# Side-chain preferences of a nanobody modelled against a CENP-V/GFA protein

A tryptophan on a β-strand marks the site studied here, on a bacterial CENP-V/GFA domain-containing protein. It shares the surface with several cysteines, serines and arginines. All structures and binding effects described below are computed rather than measured, with each outcome judged by a model's score for the interface.

Target sequence: MIDTCAHTSPIALPLTGSCLCGAIAYELRSSPKAVSHCHCRICQKAHGAAFATYGSVPTKDLVFTQGQEQLRSFASSPGITRCFCQQCGSSLTWHSAHYAEGAWISVALATLDSELVVGGQRHVNRGVGMGWVDWE

Starting nanobody: EVQLVESGGGLVQPGGSLRLSCAASGFFIRTNDMSWVRQAPGKGLEWVATIKRFDGSTDYVDSVKGRFTISRDNAKKSLYLQMNSLRAEDTAVYYCAKLYPESGEIQSRGQGTLVTVSS

Modelled complex:
């Protein structure tokens, strides 16, 4: 007998996401790993936010299902590319050619449309964070 | 305050060698990932080499493997790049960079030192 309670346990794949205007849509064929909230100045500037939340998947598991031609890229550091929607500006991905020979890509998790359950998450680069932000 | 000051650049003939130095202040090199990056005329920044915090493991862009060696002296707060078998395409301004952990984005760099490889 198949246990119907198994449908309430892990996240159903693929996960889906999109930019603000909907011109770009994507799927994640595996669950994001190494979930982090990065407070570095580059993430703050790239997102206009106190921090940016990323999780990583193997590059082959990120599949753009709509509007990939609307992506634009910015080389924020040598070998590091940030992609965003040219229409609405939503930041979607961060990729390093150096880590694992480019085999992993990081996704701005706030652009997911699917629910996400994470086993762990970390704040990184807190020492360069905005001193005026009240965290309660 | 974090400061990085590169030195040791100059004019050298192809096949020659140069050793670049980077004097660091305001932080400990041992506890940070450090890199050399370069910018050739009319081009963007290119990563050259990294030495990782603590264990000191190194990595290099393929075009310099076997010719360049990154090293550090934690007591002198100095980072080095030994460049051997120099080629014309190594001509660039070389920068010493302190990286953000995790991402490897450049957090700070100096003003650079020019290396010209020409006959």

Numbering is sequential along each chain and follows no antibody scheme. The starting binder engages the target mainly through CDR3, while its framework residues V37 and L45 rest on target P78 and its W47 on target H98. Each variant is made from and compared with the working design, the best so far.

## 1. D59Y

This CDR2 swap is predicted to be neutral. Binder D59 has no stable partner, whereas tyrosine lies against target H98. Contacts from binder S103 and E105 to target W94 disappear, possibly offsetting the gain. The starting sequence remains the working design.

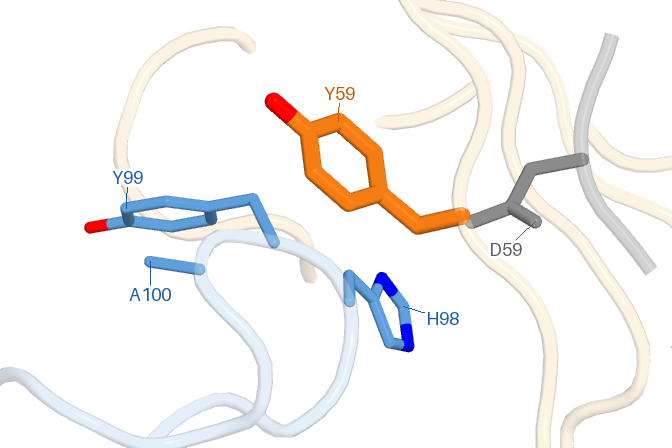
D59Y beside target H98, Y99 and A100, with the old side chain gray, the new one orange and target residues blue. These views use one predicted model apiece and draw its polar contacts as dashes; some don't hold up in repeat predictions, and the text doesn't count them.

## 2. I106N

With I106N in CDR3, the variant underperforms severely in silico and is dropped. Binder I106 leans on target P78 and hydrogen-bonds through its backbone to target S77. The variant cannot be placed reliably, suggesting that a polar amide is a poor substitute for hydrocarbon against the proline ring.

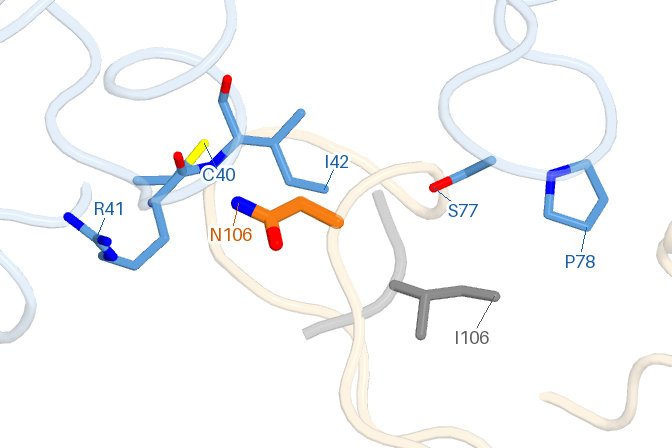
I106N overlaid on the earlier pose, near target I42, S77 and P78.

## 3. Y100D

The CDR3 swap Y100D is far inferior by the score and is not kept. The tyrosine covers target C40, I42 and V128 and hydrogen-bonds to the backbone of target R41. No dependable pose emerges with aspartate, which is probably too short and too charged for this largely nonpolar patch.

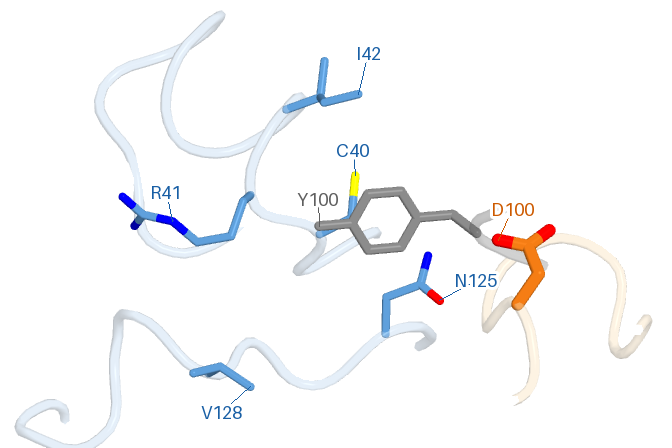
Y100D with target C40, R41, I42 and V128.

## 4. Y100F, E102V and E105K

Together, these CDR3 swaps are predicted to be strongly deleterious, and none is retained. They remove the binder's Y100 hydroxyl and the glutamates that form salt bridges with target R122 and R82. The resulting pose is uncertain, and this variant cannot apportion the loss.

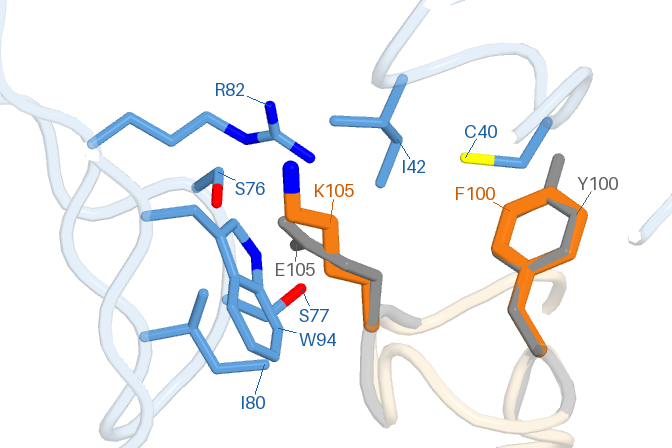
E105K and Y100F overlaid on the earlier pose, near target C40, I42, R82 and W94.

## 5. E105K

E105K alone underperforms heavily in silico and is discarded. Binder E105 pairs with target R82, hydrogen-bonds to target S76, S77 and W94, and lies against target I42 and I80. Lysine brings positive charge to surroundings suited to a carboxylate, which probably explains the lack of a reliable pose. This swap could suffice to account for variant 4.

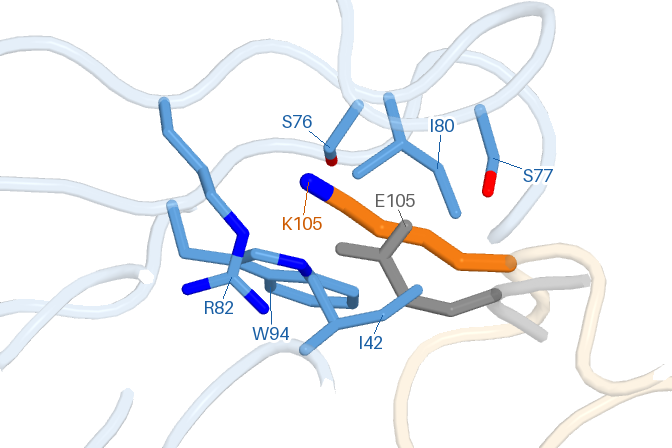
E105K overlaid on the earlier pose, among target S76, S77, R82 and W94.

## 6. P101A

In CDR3, P101A is predicted to be beneficial and enters the working design. Proline merely rests on target N125, whereas alanine makes a backbone hydrogen bond to it. Removing the ring frees an amide NH and relaxes the backbone, either of which may permit the bond. Binder Y100 also reaches target N125, while binder E105 loses its hydrogen bonds to target S77 and W94 but settles against that serine.

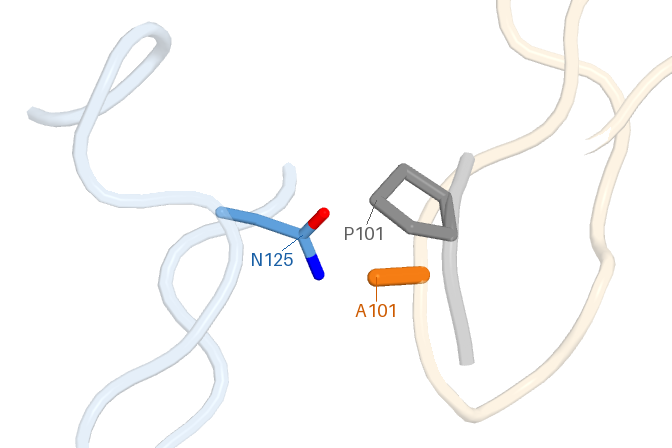
P101A beside target N125.

## 7. G104T

The CDR3 variant G104T is inferior by the score, so glycine stays. Both residues only graze target I80, and binder E105 regains its hydrogen bonds to target S77 and W94. The contacts therefore do not explain the decline, although a branched residue may strain the loop.

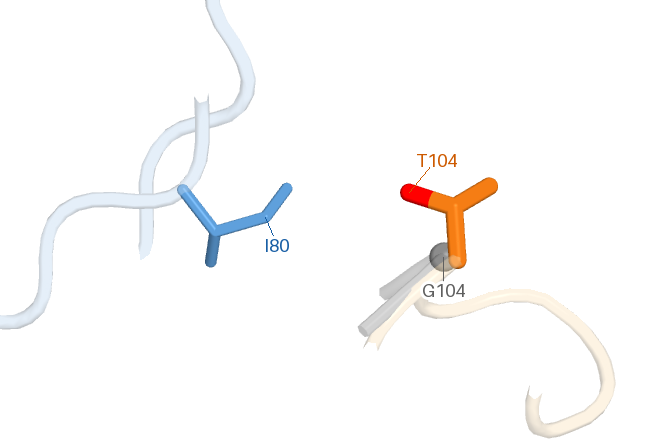
G104T beside target I80.

## 8. S103R

S103R, also in CDR3, ties with the working design in silico and is not adopted. Serine touches only target W94, while arginine extends to target C38 and Y54 as well. Binder E105 again recovers its bonds to target S77 and W94. The cost of confining a long, charged side chain may cancel these gains.

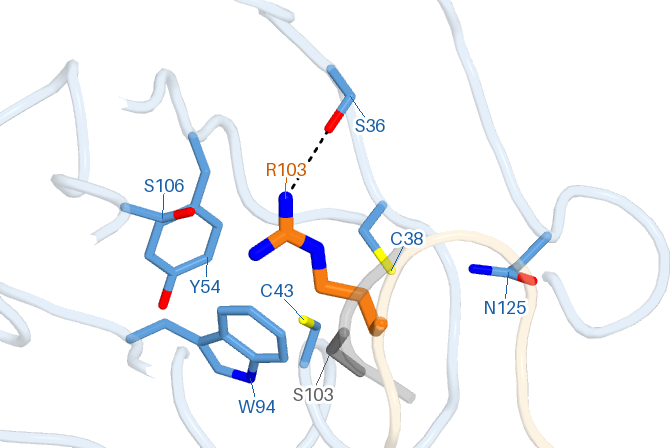
S103R with target C38, C43, Y54 and W94.

## 9. K52N, A101P and E102K

This combination is far inferior by the score and is set aside. In the working design, K52 in CDR2 just brushes target Y99, A101 bonds to target N125, and E102 pairs with target R122 while touching target V124. The variant has no trustworthy pose. Since the starting design accommodates proline, charge reversal beside target R122 is a plausible cause, though it is not isolated.

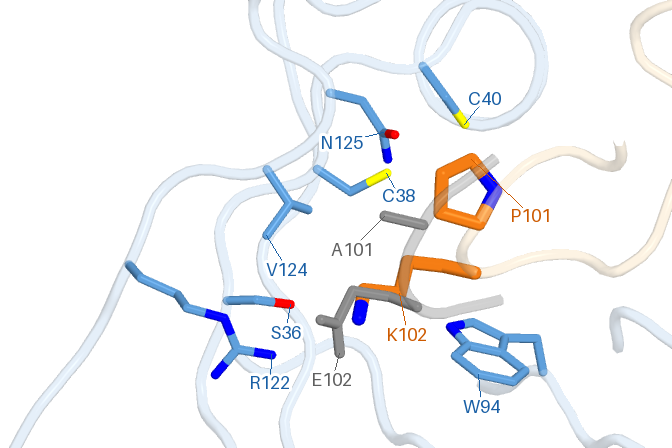
E102K and A101P overlaid on the earlier pose, near target R122, V124 and N125.

## 10. G104V

G104V is predicted to be strongly deleterious, and glycine is retained. Binder G104 scarcely meets target I80, yet valine leaves the complex without a convincing arrangement. Like threonine, it may crowd or strain the loop, and it has no polar group to compensate.

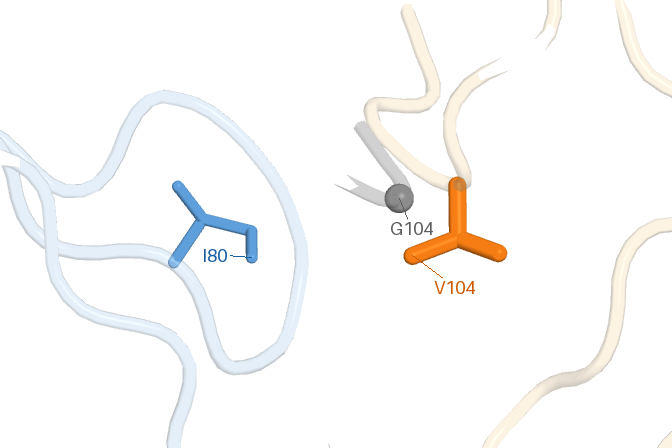
G104V beside target I80.

## 11. A101P, S103T and E105K

These CDR3 swaps underperform by a wide margin in silico and are dropped. They alter the binder residues facing target N125, W94 and R82, respectively, and the pose becomes uncertain. E105K alone produces a large loss, so little can be inferred about S103T.

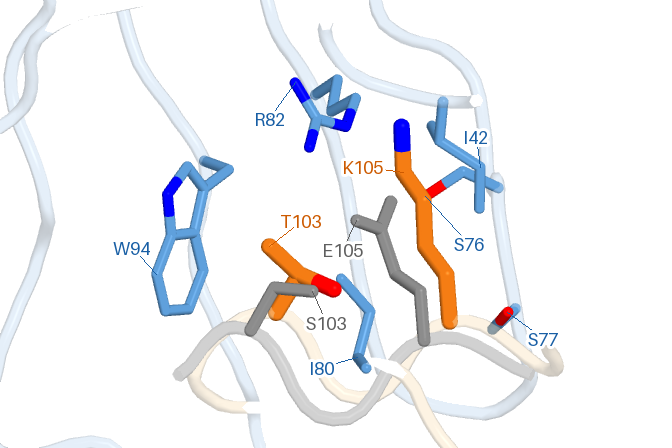
E105K and S103T overlaid on the earlier pose, near target S77, R82 and W94.

## 12. D59Y, S103R and G104T

This combination outperforms the working design in silico, and all three swaps are carried forward. Binder Y59 lies against target H98 and Y99, where aspartate hardly reaches the histidine. Binder R103 keeps serine's contact with target W94, adds target C38, C43 and Y54, and hydrogen-bonds to target S106. Binder T104 skims target I80, as glycine does, and now also target W94, S96, H98 and Y99. Binder E105 gains hydrogen bonds to target W94 and to both the side chain and backbone of target S77.

Singly, these swaps are neutral or deleterious in the predictions, although D59Y is tested before P101A. Their joint benefit suggests that they cooperate, perhaps by reseating CDR3, and none can take sole credit.

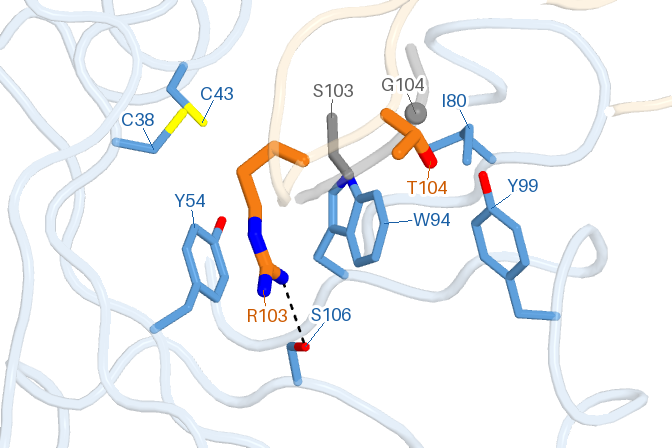
S103R and G104T with target C38, C43, Y54, I80, W94 and S106.

## 13. D33W, Y100F and R103S

The variant carrying these swaps is much inferior by the score and is not kept. In CDR1, tryptophan replaces the hydrogen bond from binder D33 to target Y99 with simple packing. Binder F100 preserves the tyrosine's contacts, but binder S103 retains only target W94, and binder E105 loses its bond to that residue. New hydrogen bonds from binder T50 and T104 to target H98 and S96 apparently do not compensate. The lost contacts may explain the decline, but no swap is isolated.

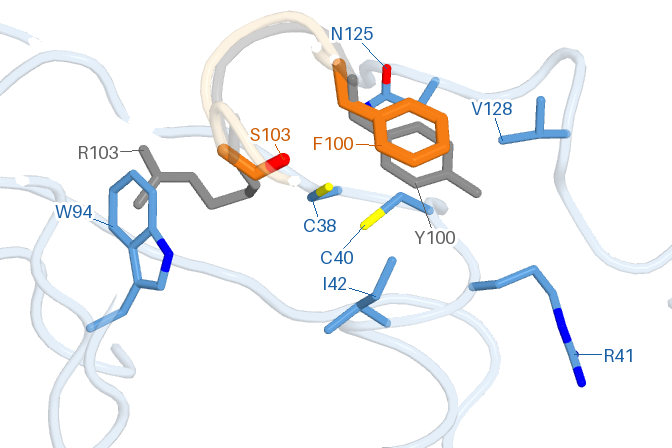
R103S and Y100F with target C38, C40, I42, W94 and V128.

## 14. T104V

T104V underperforms sharply in silico, so threonine remains. Its contacts around target I80 and W94 are light, yet valine again yields no reliable pose. Because the two side chains have similar shapes, polarity probably matters here, even though the threonine makes no hydrogen bond to the target in the working design.

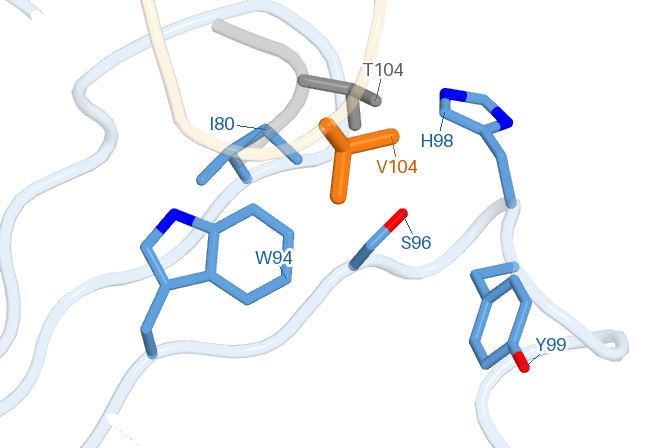
T104V with target I80, W94, S96, H98 and Y99.

## 15. T50G, Y59F and Y100R

These swaps are predicted to be highly deleterious and are rejected. In CDR2, they remove a side chain that grazes target H98 and the hydroxyl of a ring lying on target H98 and Y99. In CDR3, arginine replaces the ring covering target C40, I42, N125 and V128. No secure pose results. Charge on that patch is a likely cause, as with Y100D, but the CDR2 swaps may contribute.

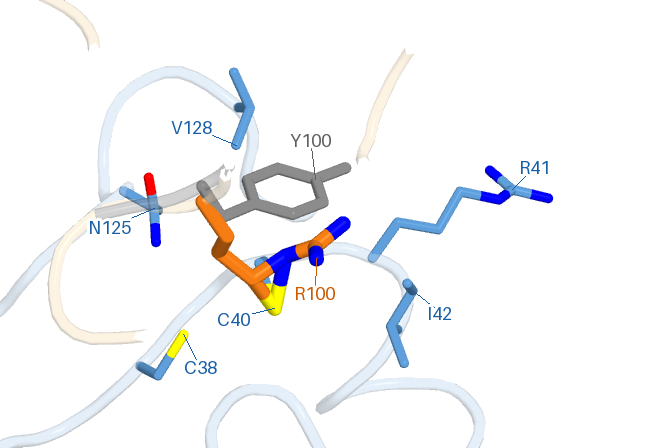
Y100R with target C40, R41, I42, N125 and V128.

## 16. D33W, R103S and E105K

By the score, this variant is greatly inferior, leaving the working design unchanged. It replaces the binder side chains that bond to target Y99, S106 and R82, and its placement is unresolved. E105K could explain the loss by itself, which obscures the other effects.

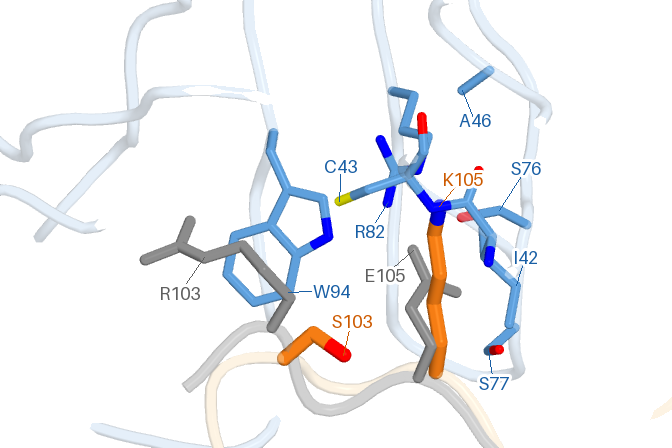
E105K and R103S overlaid on the earlier pose, near target C43, S76, S77, R82 and W94.

## 17. E102A, R103T and E105K

This set of CDR3 swaps underperforms drastically in silico and is discarded. It removes the acidic partners of target R122 and R82 and shortens the side chain that reaches target Y54 and S106. The lack of a credible pose matches every other variant containing E105K.

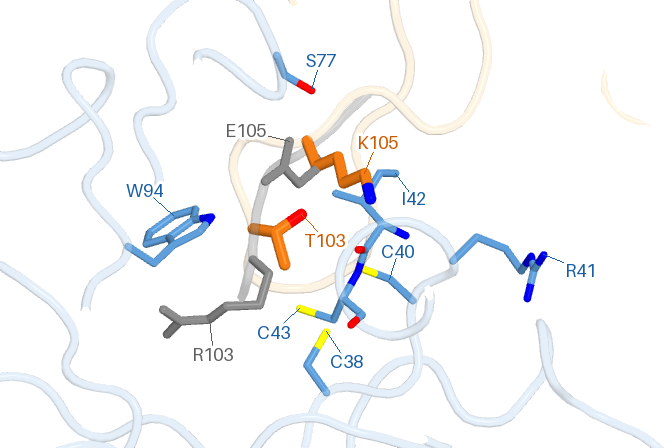
E105K and R103T overlaid on the earlier pose, near target C38, I42, S77 and W94.

## What the predictions favor

The best design is variant 12, which carries D59Y, P101A, S103R and G104T. It is far superior to the start by the score, and its interface is predicted with moderate confidence.

Final sequence: EVQLVESGGGLVQPGGSLRLSCAASGFFIRTNDMSWVRQAPGKGLEWVATIKRFDGSTYYVDSVKGRFTISRDNAKKSLYLQMNSLRAEDTAVYYCAKLYAERTEIQSRGQGTLVTVSS

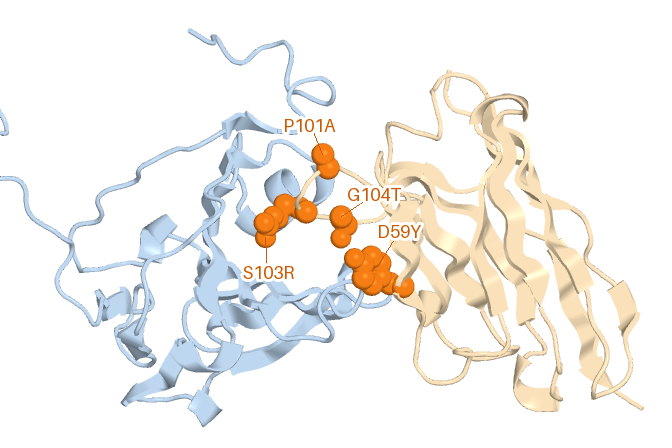
The final complex, with the target pale blue, the binder pale orange and side chains that differ from the start as orange spheres.

The predictions favor an interface carried by CDR3. Binder position 105 suits a glutamate facing target R82 and nearby hydrogen-bond donors. Position 100 suits an aromatic ring over target C40, I42 and V128, and position 106 a nonpolar side chain against target P78. Alanine is preferred to proline at binder 101, where the backbone bonds to target N125. Glutamate at binder 102 complements target R122, although it is never changed alone.

Binder Y59, R103 and T104 are favored as a set: a ring against target H98 and Y99, a long side chain reaching target W94 and S106, and a small polar neighbor. Binder D33 and the framework residues V37, L45 and W47 complete the modelled interface. On the binder, the predictions argue against lysine at 105, charge at 100, asparagine at 106 and valine at 104.